User: The binder covers a surface of helices and strands on a type II toxin-antitoxin system RelE/ParE family toxin from Geminocystis.

The target is: MSLLIRVSTKASQDLEDLFNYLARENESIAFKFFDSSRETIALLAKMPNLGKSCQIANPKLKGLRQYRFKGFNKFLVFYFVSDNLLIIVRVLQGNRDIETILNKE

The starting design, an 82-residue minibinder, is: NPEKRLKELIKKAKEAVKILKKALKSGSSIEKTKEIGFDFIFFLFEIKHFLKKNKGAVDPKKYKELKKLYKIMKKLIKEFQQ

How does it sit there?

Reply: It lays its second helix across that surface. All structures and binding outcomes here come from scoring predicted interfaces, not from measurement. Each mutant is compared with the working design, the best so far.

User: Would a mutant with threonine in place of Glu31, tyrosine in place of Phe45 and aspartate in place of Glu46 outcompete the starting design?

Reply: No, it is predicted to lose badly. Originally, binder Glu31 rests on target Leu4, binder Phe45 on target Ser12, Glu16 and Phe34, and binder Glu46 on target Phe31. The mutant has no reliable docked structure, so no one edit can be blamed.

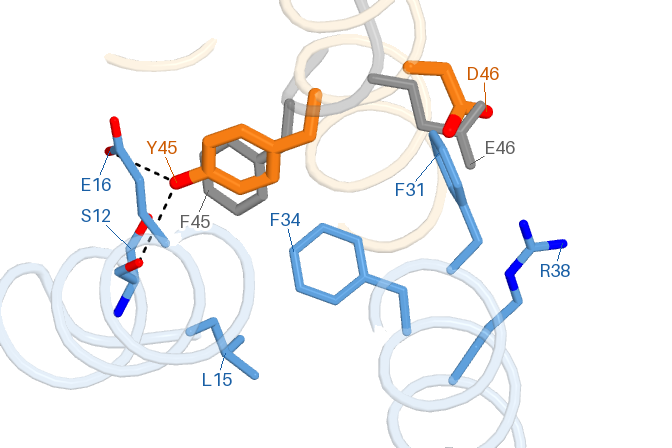
Tyrosine in place of Phe45 and aspartate in place of Glu46 near target Ser12, Glu16, Phe31 and Phe34, with old side chains gray, new ones orange and target residues blue. Each close-up shows one of several predicted models, with close polar atoms joined by dashes; only those that persist from model to model count as bonds in the text.

User: Weaker or stronger: the binder with valine in place of Ile41?

Reply: Weaker, in the prediction. Binder Ile41 lies against target Val7, while valine makes no lasting contact. Being one carbon smaller, it probably falls short.

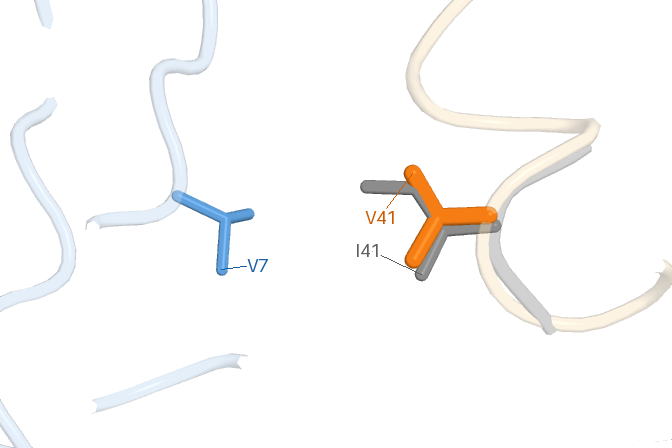
Valine in place of Ile41, beside target Val7.

User: With histidine in place of Phe38, serine in place of Phe45 and histidine in place of Gln82, does it bind less well?

Reply: Yes, it is expected to bind less well. Binder His38 keeps target Ile5 and Ile41 but loses Val7 and Arg38. Binder Ser45 keeps only target Phe34, and His82 gives up a faint touch on target Arg6. Reduced hydrophobic coverage may outweigh a new salt bridge from binder Glu46 to target Arg38.

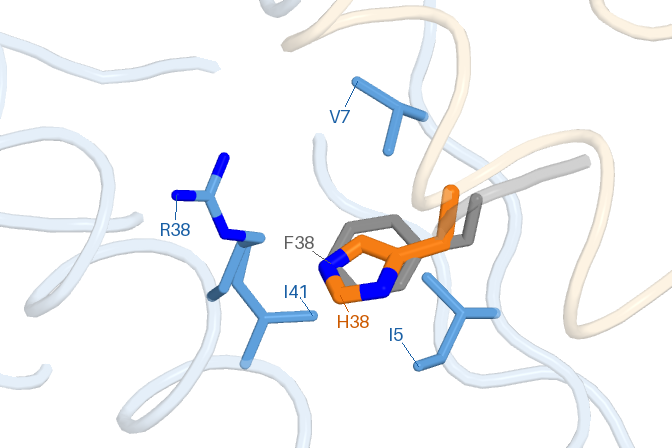
Histidine in place of Phe38, near target Ile5, Val7, Arg38 and Ile41.

User: How does aspartate in place of Glu31 change affinity?

Reply: It probably leaves predicted affinity unchanged. Both acids rest on target Leu4, so the shorter one seems to suffice.

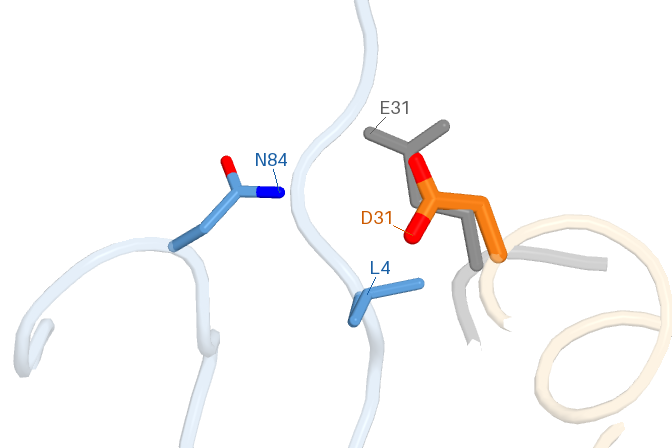
Aspartate in place of Glu31, near target Leu4 and Asn84.

User: What is the expected outcome of glutamine in place of Glu35, leucine in place of Ile41 and tyrosine in place of Asn54?

Reply: Improved binding is expected, and this becomes the working design. Binder Gln35 hydrogen-bonds to the backbone of target Ile5, where glutamate had no stable contact. Its amide can donate a hydrogen bond, which may help. Binder Leu41 keeps target Val7, and position 54 stays off the target. The edits' separate shares are unknown.

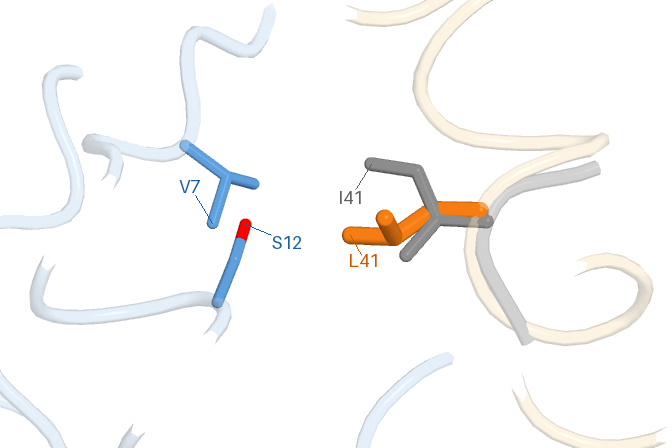
Leucine in place of Ile41, near target Val7 and Ser12.

User: Is aspartate in place of Phe42 tolerated without loss of affinity?

Reply: No, predicted affinity collapses. Binder Phe42 nestles among target Leu15, Phe34, Ser37 and Arg38, whereas the mutant cannot be placed with confidence. A small charged group presumably cannot replace a ring in this largely nonpolar site.

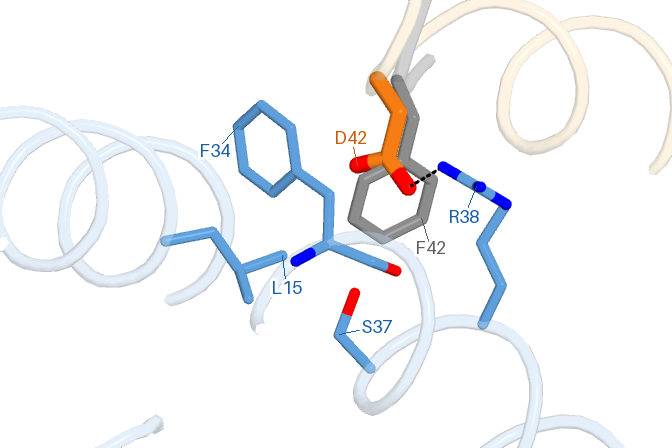
Aspartate in place of Phe42, near target Leu15, Phe34, Ser37 and Arg38.

User: Would tyrosine in place of Gln35, aspartate in place of Glu46 and phenylalanine in place of Gln82 beat the working design?

Reply: No, the modelled mutant would plausibly lose. Binder Tyr35 drops the hydrogen bond to target Ile5, Asp46 only grazes target Phe31 and Phe34, and binder Gln81 lets go of target Val7. Binder Phe82 settles on target Arg6, Ser8 and Ile87 and bonds to Thr9 through its backbone, apparently without making up the difference.

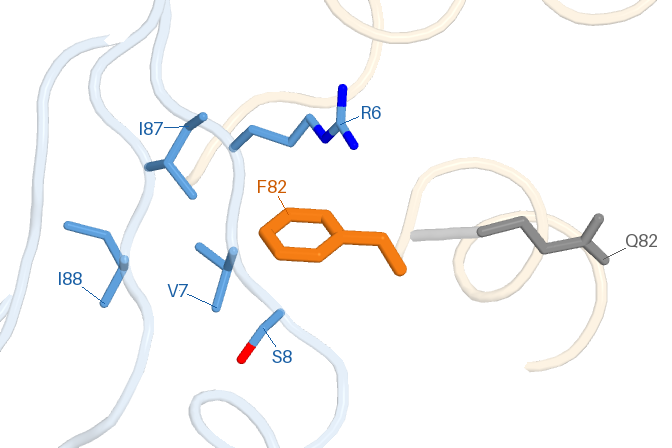
Phenylalanine in place of Gln82 near target Arg6, Ser8 and Ile87, with the old binder overlaid on the new pose.

User: Is binding weaker or stronger with isoleucine in place of Lys32?

Reply: It is computed to be weaker. Neither side chain holds onto the target, and binder Lys53 even gains packing on target Glu27, so the contacts don't explain this.

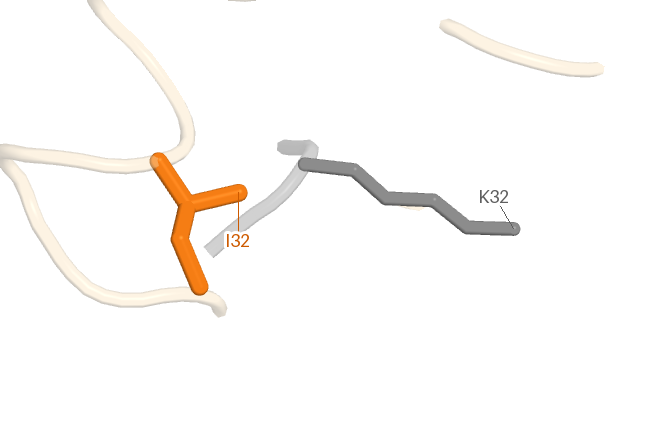
Isoleucine in place of Lys32, with the old binder overlaid on the new pose and no target residue close enough to draw.

User: Does a mutant with tryptophan in place of Phe45, leucine in place of Lys48 and arginine in place of Gln82 bind less well?

Reply: Yes, far less well by prediction. Binder Leu48 cannot keep lysine's salt bridge to target Glu16. Binder Trp45 trades target Glu16 for Leu15, which binder Phe42 loses, suggesting crowding. Binder Arg82 lacks the earlier backbone hydrogen bond to target Arg6. Any of these could contribute.

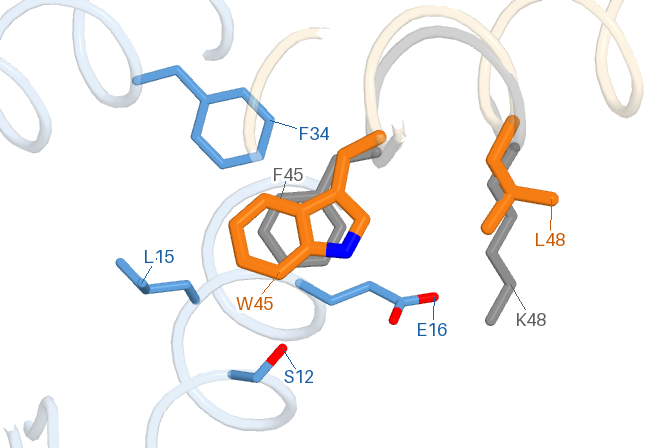
Tryptophan in place of Phe45 and leucine in place of Lys48, near target Ser12, Leu15, Glu16 and Phe34.

User: What do proline in place of Glu31, tyrosine in place of Lys34 and isoleucine in place of Phe45 do to affinity?

Reply: They raise predicted affinity, and all are carried forward. Binder Ile45 keeps target Glu16 and Phe34 and exchanges Ser12 for Phe19, while binder Leu41 picks up Ser12. Binder position 34 moves from target Leu4 to Arg6 and Leu85, and losing its positive charge may ease the approach to arginine. Binder Pro31 just brushes target Leu4 and Leu85, and Gln35 adds a backbone-to-backbone hydrogen bond with target Ile5. The credit belongs to the set.

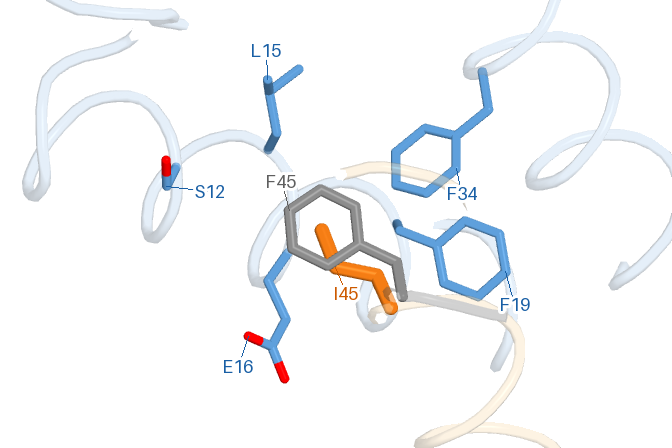
Isoleucine in place of Phe45, near target Ser12, Glu16, Phe19 and Phe34.

User: What should we expect from phenylalanine in place of Tyr34?

Reply: Essentially unchanged binding is predicted, so tyrosine stays. Either ring lies on target Arg6 and Leu85, suggesting the hydroxyl adds little.

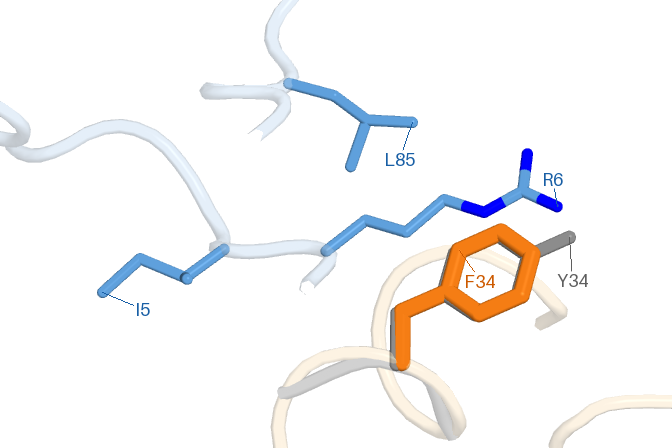
Phenylalanine in place of Tyr34, near target Ile5, Arg6 and Leu85.

User: Does affinity hold up with tyrosine in place of Phe38?

Reply: Yes, computed affinity even improves, and the working design takes this edit. Both rings cover target Ile5, Val7 and Ile41. The added hydroxyl is the only difference, but the contacts don't reveal why it helps.

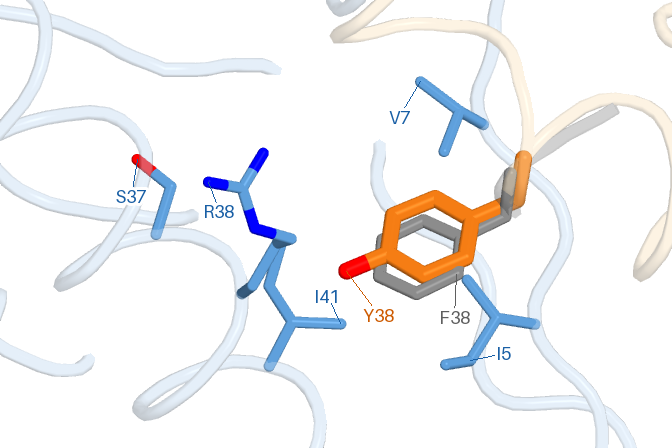
Tyrosine in place of Phe38, near target Ile5, Val7 and Ile41.

User: Would methionine in place of Leu20, lysine in place of Ile30 and phenylalanine in place of Glu46 outcompete the working design?

Reply: Yes, the predictions suggest so, and these edits are kept. Binder Phe46 meets target Phe31, where glutamate touched both Phe31 and Phe34. A ring may suit that aromatic patch better than an acid, though the edit is not isolated. Binder positions 20 and 30 stay clear of the target. Elsewhere, binder Gln81 gains a hydrogen bond to target Thr9, and binder Leu41 leaves target Val7.

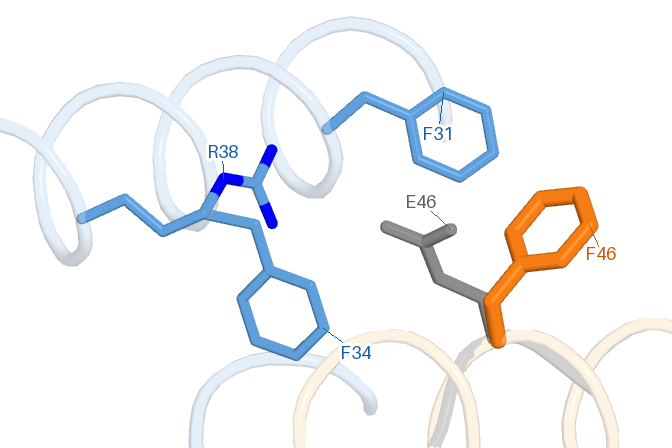
Phenylalanine in place of Glu46, near target Phe31, Phe34 and Arg38.

User: Weaker or stronger: phenylalanine in place of Tyr34, phenylalanine in place of Tyr38 and arginine in place of Phe42?

Reply: Much weaker, as modelled. The binder slips by roughly a helical turn. Its Phe34 takes the old site of Tyr38, and its Phe38 takes that of Phe42. Binder Arg42 ends up on target Phe31 and Phe34, salt-bridged to target Asp35, while binder Gln35 loses its backbone pairing with target Ile5. The shift suggests that the vacated site prefers a ring to arginine.

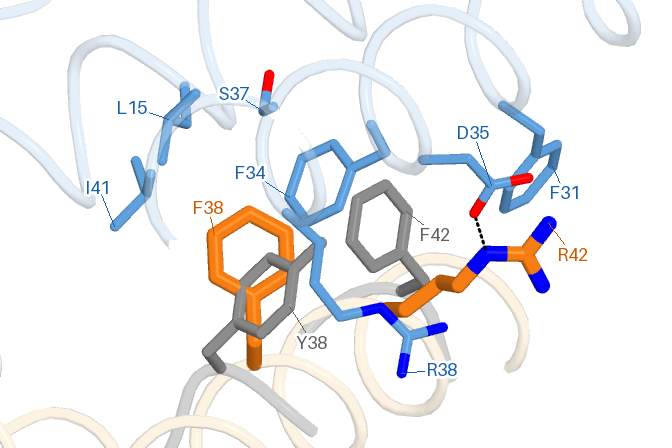
Phenylalanine in place of Tyr38 and arginine in place of Phe42 near target Phe31, Phe34, Asp35 and Arg38, with the old binder overlaid on the new pose.

User: Does the mutant with isoleucine in place of Phe42 bind less well?

Reply: Yes, the predicted loss is large. Binder Phe42 reaches target Phe34, Ser37 and Arg38, but isoleucine reaches only Phe34. Binder Tyr38 picks up target Leu15 and Ser37, and Gln35 again loses its backbone pairing. Hydrophobicity alone seems insufficient without the ring's size and shape.

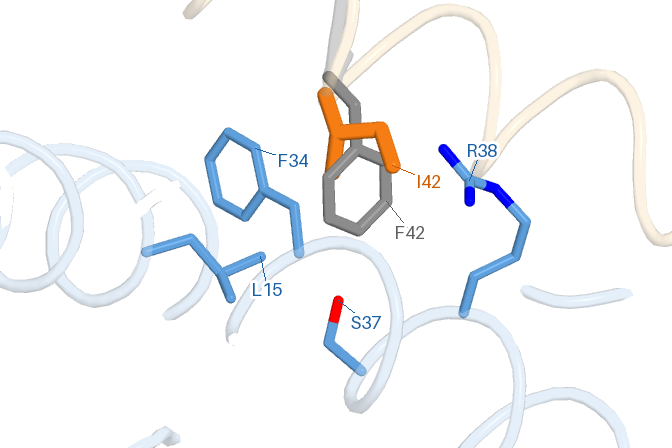
Isoleucine in place of Phe42, near target Leu15, Phe34, Ser37 and Arg38.

User: How does methionine in place of Tyr38 affect affinity?

Reply: It sharply lowers predicted affinity. Binder Met38 keeps target Val7 and Ile41 but loses Ile5, and binder Gln35's hydrogen bonds to that residue vanish too. A broad, rigid ring may brace this region better than a flexible chain.

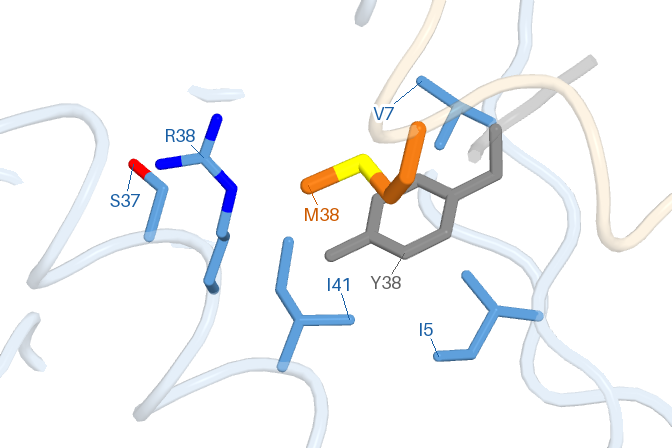
Methionine in place of Tyr38, near target Ile5, Val7 and Ile41.

User: Which design is best overall, and what does this target want?

Reply: The best is the working design that gained Met20, Lys30 and Phe46, predicted to bind far better than the start: NPEKRLKELIKKAKEAVKIMKKALKSGSSKPKTYQIGYDFLFFLIFIKHFLKKYKGAVDPKKYKELKKLYKIMKKLIKEFQQ

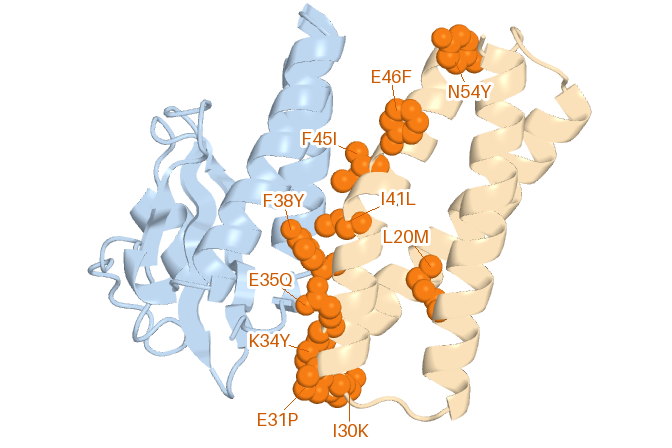
The whole final complex, with the target pale blue, the binder pale orange and side chains that differ from the start as orange spheres.

The predictions favor an aromatic core on the binder's second helix: tyrosine at 38 over target Ile5, Val7 and Ile41, and phenylalanine at 42 against target Phe34, Ser37 and Arg38. With less certainty, since they arrived in groups, they favor a ring at binder position 34, glutamine at 35 for the target's Ile5 backbone, leucine at 41, isoleucine at 45 and phenylalanine at 46. At the rim, binder His49 and Lys53 engage target Glu27, and Gln81 and Gln82 hydrogen-bond around target Arg6, though their individual worth is untested.

The predictions argue against charged or branched aliphatic replacements at binder position 42, methionine at 38, valine at 41 and isoleucine at 32. Tyrosine, tryptophan or serine at 45 and aspartate at 46 also call for caution, appearing only in combinations predicted to bind worse.